# Substitutions in a nanobody against the Lck SH2 domain

The starting design is a 119-residue nanobody modelled against the SH2 domain of the human tyrosine kinase Lck. All structures and effects on binding described here are computed, not measured.

Target sequence: WFFKNLSRKDAERQLLAPGNTHGSFLIRESESTAGSFSLSVRDFDQNQGEVVKHYKIRNLDNGGFYISPRITFPGLHELVRHYTNASDGLCTRLSRPC

Starting design: EVQLVESGGGLVQPGGSLTLSCAASGSNLSINYAAWYRQAPGKKRELVAGIDKNGESGYMDSVKGRFTISRDNAKNSVYLQMNSLRAEDTAVYYCAALIEKRGDIEFYWGQGTLVTVSS

The predicted pose of the binder on its target:
Amino acid sequence: WFFKNLSRKDAERQLLAPGNTHGSFLIRESESTAGSFSLSVRDFDQNQGEVVKHYKIRNLDNGGFYISPRITFPGLHELVRHYTNASDGLCTRLSRPC
Amino acid sequence: EVQLVESGGGLVQPGGSLTLSCAASGSNLSINYAAWYRQAPGKKRELVAGIDKNGESGYMDSVKGRFTISRDNAKNSVYLQMNSLRAEDTAVYYCAALIEKRGDIEFYWGQGTLVTVSS
């Protein structure tokens, strides 16, 4: 699920391609902030249809990560596991790596 | 340029009430998740109350029954009604939100507003 050099636009294109579904996701490096990551997730919106949402993953000084500081993770694998088990404030639960 | 603009803090007597407000400024945005945190002198910042995009809310134990978090999606605003205030509720209160704009979702903090509960 990790894409080192994938742009925001290319992430949208890949997630919207056939073979992916609602909850298909990837993690990519941020284009704007070196050393930071984004979680891109395919979802369905009643007004817009198939959409891709991009969550900024914040870095902790100790090497951890979070989307919201309510819950933090020691690594990206733990972040993906958590949001695969429950949406917990995301638009949808993570289901399938792109 | 997304900003969280807080208001409603101040000095209040024990047993009194205050309403804190937080408005997300900017166009074409929505609040996915919002919360109020507080930080008393010498203590860590703590989560007081949170509300998700569906309106489901949660509270820390010490404020249950006294505080109510609510949201107004048309105004992109979040509120904290604080009743039966106690001296231990004295803190800087911070609005915090996970905000969506043009498909990008990012966490923001407000500047904080001081609430002092003193006779």
């Amino acid at each position: 699920w990790f894409f080192k050099n994938l742009s925001r636009k290319d992430a949208e294109r890949q997630l919207l391609a056939p073979g992916n579904t609602h909850g298909s996701f990837l993690i990519r490096e941020s284009e704007s902030t070196a050393g930071s990551f984004s979680l891109s997730v395919r979802d369905f919106d009643q007004n817009q249809g198939e959409v891709v949402k991009h969550y900024k993953i914040r870095n902790l000084d100790n090497g951890g990560f979070y989307i919201s500081p309510r819950i933090t993770f020691p690594g990206l694998h733990e972040l993906v596991r958590h949001y695969t088990n429950a949406s917990d404030g995301l638009c949808t639960r993570l289901s399938r790596p792109c | 340029e997304v900003q969280l603009v807080e208001s409603g803090g101040g000095l209040v007597q024990p047993g009194g009430s205050l309403t804190l407000s937080c408005a997300a400024s900017g166009s074409n945005l929505s609040i996915n998740y919002a919360a109020w945190y507080r930080q008393a002198p010498g203590k860590k910042r703590e989560l007081v109350a949170g509300i998700d995009k569906n309106g489901e809310s949660g509270y820390m134990d010490s404020v249950k029954g006294r505080f109510t978090i609510s949201r107004d999606n048309a105004k992109n605003s979040v509120y904290l009604q604080m009743n039966s205030l106690r001296a231990e509720d004295t803190a800087v209160y911070y609005c915090a939100a996970l905000i969506e704009k043009r498909g990008d979702i990012e966490f923001y903090w407000g500047q904080g507003t001081l609430v002092t509960v003193s006779s």

Numbering is sequential along each chain and follows no antibody scheme.

The binder's CDR3 runs along a target strand, with G103 and I105 pairing with the target backbone across H54 and K56. Binder E100 forms a salt bridge with target K53, D104 with R8, and E106 with K56 and R58. Binder I105 rests against target K53 and Y55, while binder Y33, L47, L98, F107 and W109 cover the target loop from I67 to R70.

Each mutant is built on and compared with the reference, the best design so far, which is initially the starting design.

## N54Y and G58T

Together, N54Y and G58T are predicted to leave stability about unchanged. Neither CDR2 position holds a lasting target contact before or after. Elsewhere, binder L47 leaves target R70, and binder R102 approaches the similarly charged target R8. The reference stays.

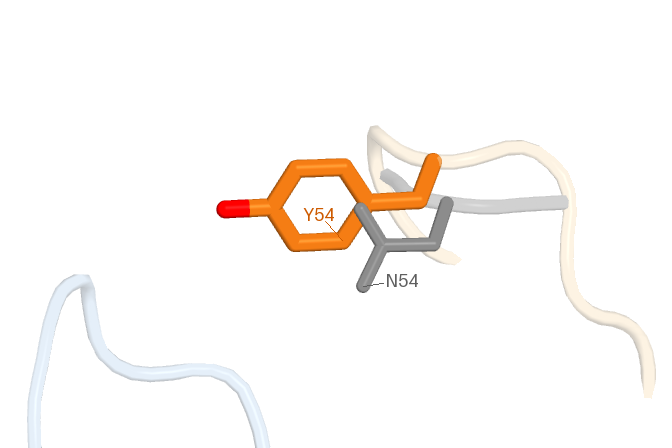
N54Y, with no target residue near enough to draw; close-ups show old side chains in gray, new ones in orange and target residues in blue. Each close-up shows one of several predicted models, with close polar atoms joined by dashes; only those that persist from model to model count as bonds in the text.

## L29I, N54Y and E56N

Combining L29I, N54Y and E56N has little predicted effect, and the mutant is set aside. Binder Y54 now grazes target C91, while positions 29 and 56 remain out of contact. Binder Y33 gains packing against target G89, and binder K53 reaches target D43 and C91, without evident benefit.

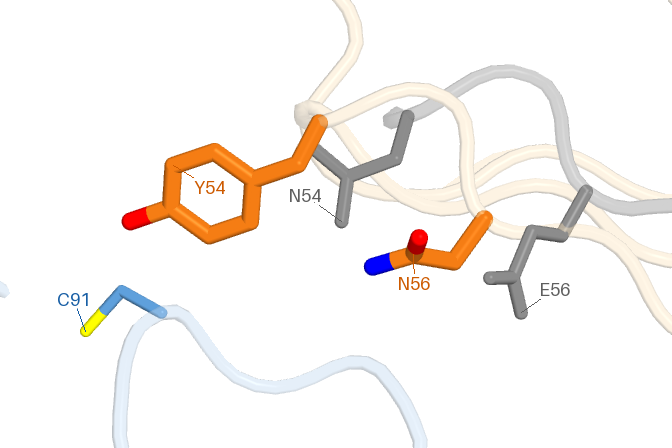
N54Y and E56N, shown with target C91.

## G103R

With G103R, the complex is predicted to be about as stable as before, so glycine stays. Arginine preserves the backbone hydrogen bond to target H54 and adds a hydrogen bond to target Q48. Binder R102 loses its backbone bond to target R8, which may offset that addition.

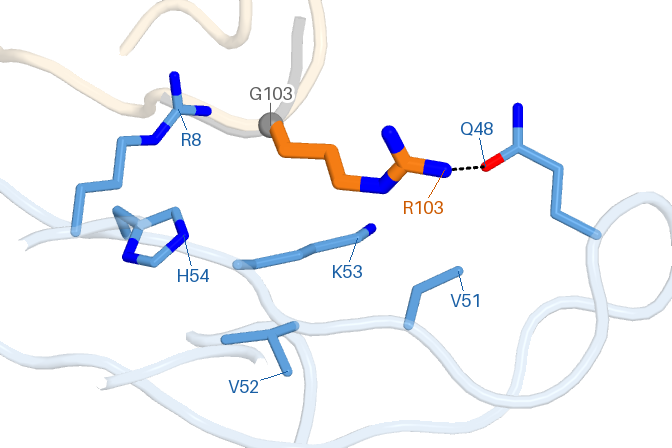
G103R among target R8, Q48, V51, V52, K53 and H54.

## N28G, E100D and I105V

The mutant carrying N28G, E100D and I105V is predicted to be roughly neutral and is not kept. Binder D100 preserves the packing and salt bridge with target K53. Binder V105 keeps the backbone pairing and touches target Y55, but no longer target K53. Position 28 stays off the interface. Binder Y33 and K53 gain contacts, while binder L98 loses target I67.

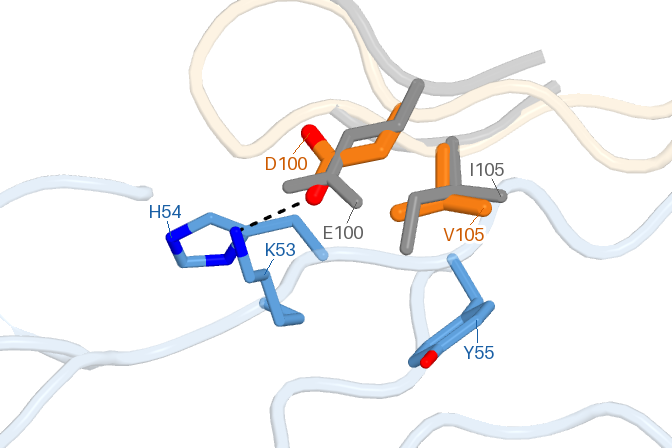
I105V and E100D beside target K53, H54 and Y55.

## N32V and N54Y

Pairing N32V with N54Y is predicted to destabilize the complex, so the reference stands. Neither original asparagine has a stable target contact. Binder V32 only brushes target G89, and Y54 finds no partner. These contacts do not explain the loss.

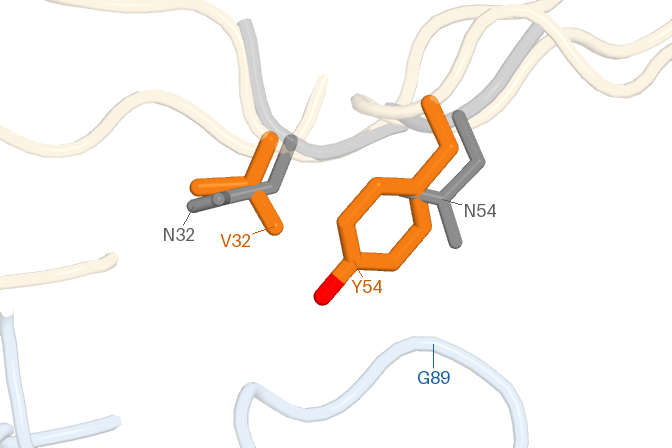
N32V and N54Y, shown with target G89.

## N32V, N54Y and E100D

Together, N32V, N54Y and E100D are predicted to stabilize the complex greatly, and this mutant becomes the reference. Where the asparagines had no partners, binder V32 packs against target L90 and C91, and Y54 hydrogen-bonds to the C91 backbone. Binder Y33 and K53 also settle against target G89 and C91, respectively, although binder R102 loses its bond to target R8.

Only E100D separates this mutant from the previous one, yet aspartate makes the same kinds of contact with target K53 as glutamate, and it brought no gain alongside N28G and I105V. The benefit therefore seems to depend on the combination. Perhaps the shorter acid lets CDR1 and CDR2 sit closer to the target loop.

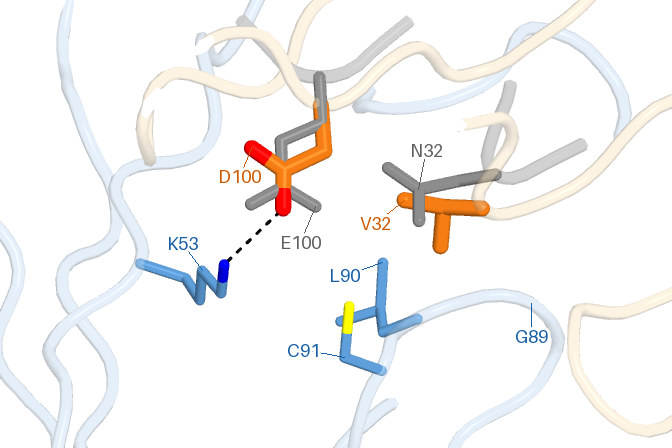
E100D and N32V with target K53, G89, L90 and C91.

## V32E and R102D

Introducing V32E and R102D is predicted to destabilize the complex severely, and both are dropped. Binder E32 trades packing against target L90 and C91 for a hydrogen bond to target Y55, and binder Y33 and Y54 lose their holds on target G89 and C91. Binder D102 makes a backbone hydrogen bond to target R8, which arginine only skimmed. A charge disrupting nonpolar packing is a plausible cause, though neither substitution is isolated.

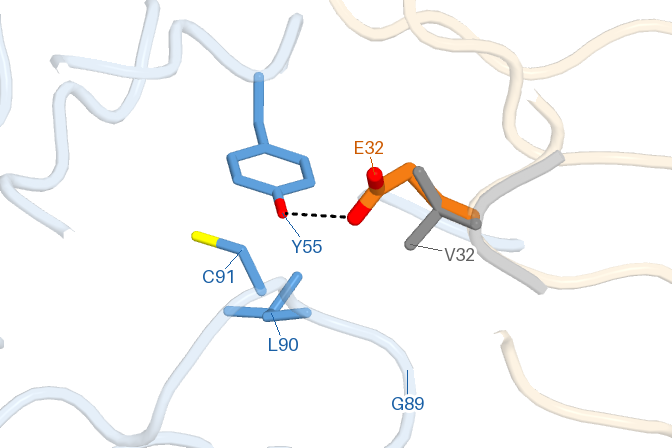
V32E near target Y55, G89, L90 and C91.

## S57T

S57T is predicted to stabilize the complex slightly and joins the reference. Neither serine nor threonine keeps contact with the target. Binder E106 gains packing against target R58, so the small benefit may be indirect.

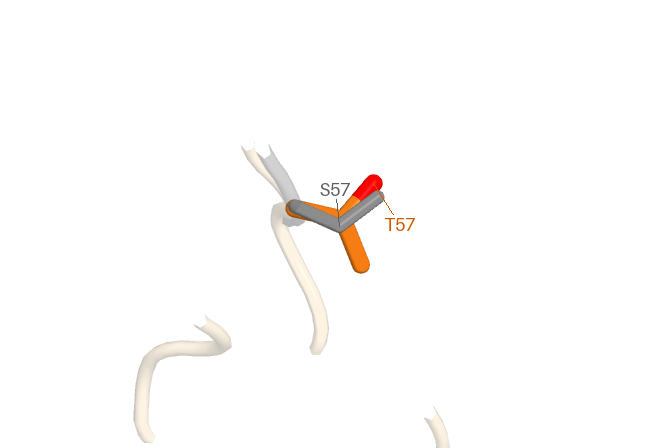
S57T, with no target residue close enough to show.

## V32S, G103L and E106D

For V32S, G103L and E106D, the prediction is a large destabilization, and none is retained. Binder S32 gives up target L90 and C91 for a glancing touch on G89, while binder K53 and Y54 also lose C91. Binder L103 keeps its backbone bond and adds packing against target V51 and K53. Binder D106 still bridges to target R58 but loses the salt bridge to K56. Either the lost loop contacts or the shorter acid could outweigh the new packing.

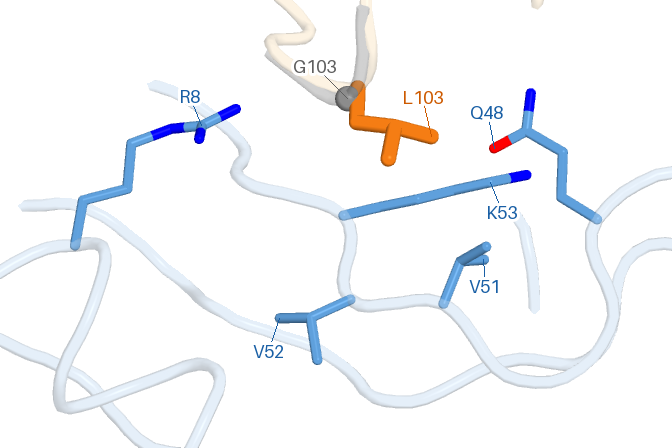
G103L among target R8, Q48, V51, V52 and K53.

## A34G and D100N

A34G with D100N is predicted to destabilize the complex, leaving the reference as it is. Binder position 34 has no lasting contact either way. Neutral N100 loses the salt bridge and only grazes target K53, which now lies near the binder's own K53. Lost attraction and added repulsion may explain the result, although glycine could also loosen the binder.

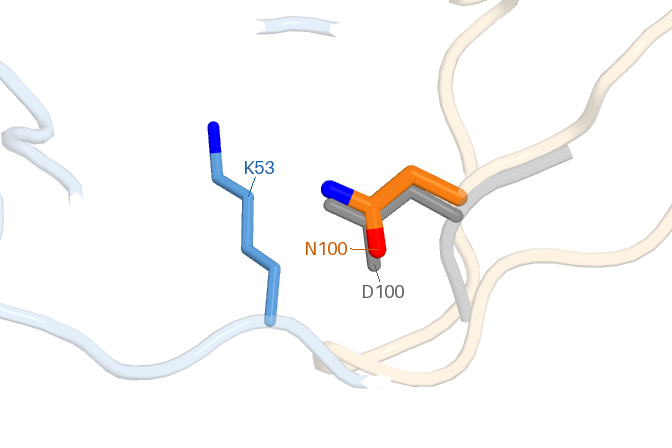
D100N beside target K53.

## K53I and K101Q

The binder substitutions K53I and K101Q are predicted to stabilize the complex, and both enter the reference. I53 packs against target C91, as the lysine did, and position 101 remains without a partner. Binder D100 loses packing against target K53 but keeps the salt bridge. Removing two positive charges may suit this basic surface, but their separate effects are unknown.

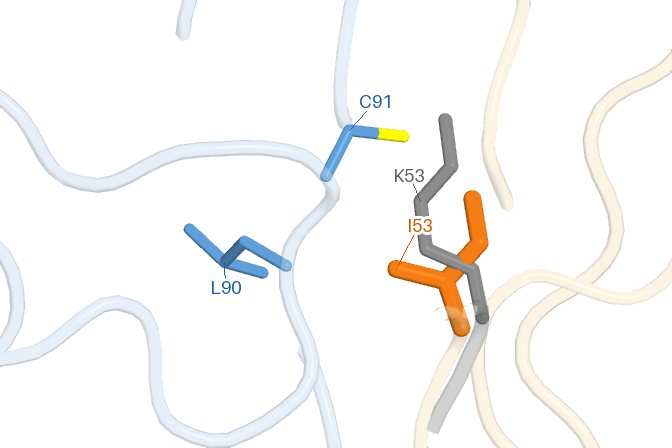
Binder K53I beside target L90 and C91.

## I53V

I53V makes no appreciable difference to predicted stability, so isoleucine stays. The smaller valine replaces packing against target C91 with light touches on L90 and C91, while binder D100 regains packing against target K53. Close packing at binder position 53 appears dispensable here.

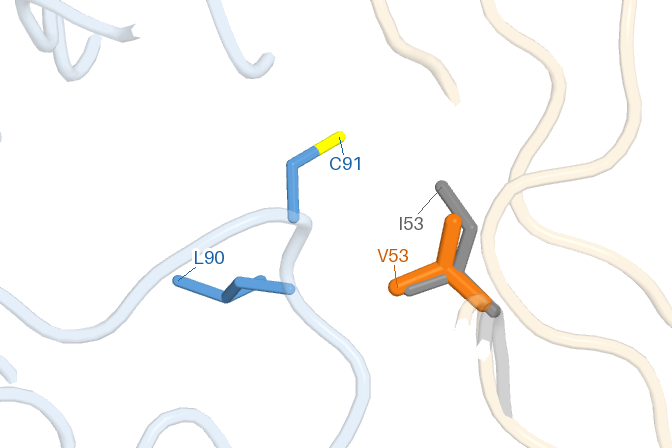
I53V beside target L90 and C91.

## A34G and G58T

After A34G and G58T, predicted stability is essentially level, and the reference is unchanged. Neither position engages the target before or after, though binder E106 loses packing against target R58. Tolerance of A34G here suggests that D100N was the costlier part of the earlier pair.

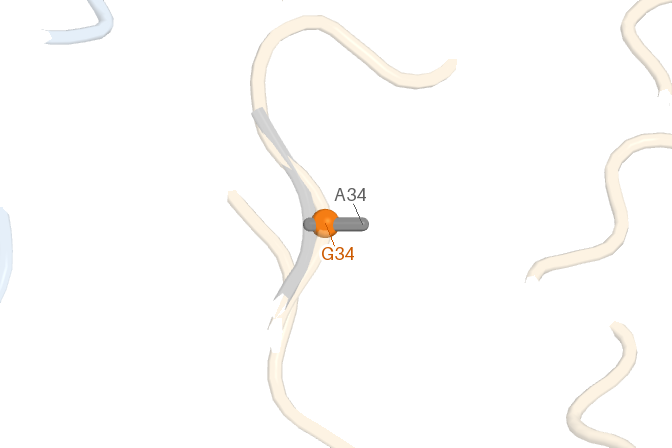
A34G, with no target residue within drawing range.

## V32I and I53S

Combined, V32I and I53S are predicted to destabilize the complex and are not adopted. Binder I32 packs against target L90 and C91 as valine did, but S53 loses contact with C91, and binder Y54 loses its hydrogen bond there. The small polar serine is the likelier cause, although an effect of the bulkier I32 cannot be excluded.

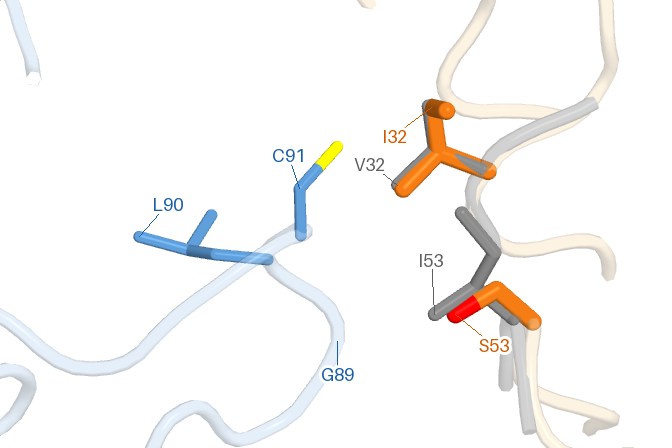
V32I and I53S with target G89, L90 and C91.

## The resulting design

The best design overall carries N32V, K53I, N54Y, S57T, E100D and K101Q. It is predicted to form a far more stable complex than the starting design, and its interface is modelled with confidence.

Final sequence: EVQLVESGGGLVQPGGSLTLSCAASGSNLSIVYAAWYRQAPGKKRELVAGIDIYGETGYMDSVKGRFTISRDNAKNSVYLQMNSLRAEDTAVYYCAALIDQRGDIEFYWGQGTLVTVSS

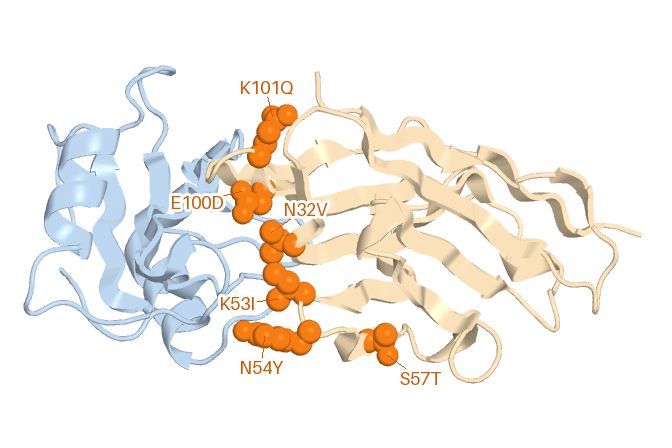
The whole final complex, with the target in pale blue, the binder in pale orange and side chains that differ from the start as orange spheres.

## What this target wants from a binder

The predictions favor a CDR3 that pairs with the backbone of target H54 and K56 and offers acids to the surrounding basic residues: binder D100 to target K53, D104 to R8, and E106 to K56 and R58. Nonpolar binder I105 covers target K53 and Y55. Binder Y33, L47, L98, F107 and W109 supply aromatic and aliphatic packing along target I67 to R70, though these positions, like D104, are never varied.

At target L90 and C91, the predictions favor aliphatic side chains at binder positions 32 and 53, with Y54 bonding to the C91 backbone. V32 and Y54 help only in the company of D100, so the three are best treated as a set.

Judging from mutants with several substitutions, the predictions disfavor polar or charged replacements for binder V32, serine at 53, loss of the charge at 100 and possibly a shorter acid at 106. Extra side-chain contacts at binder position 103 bring no evident predicted gain.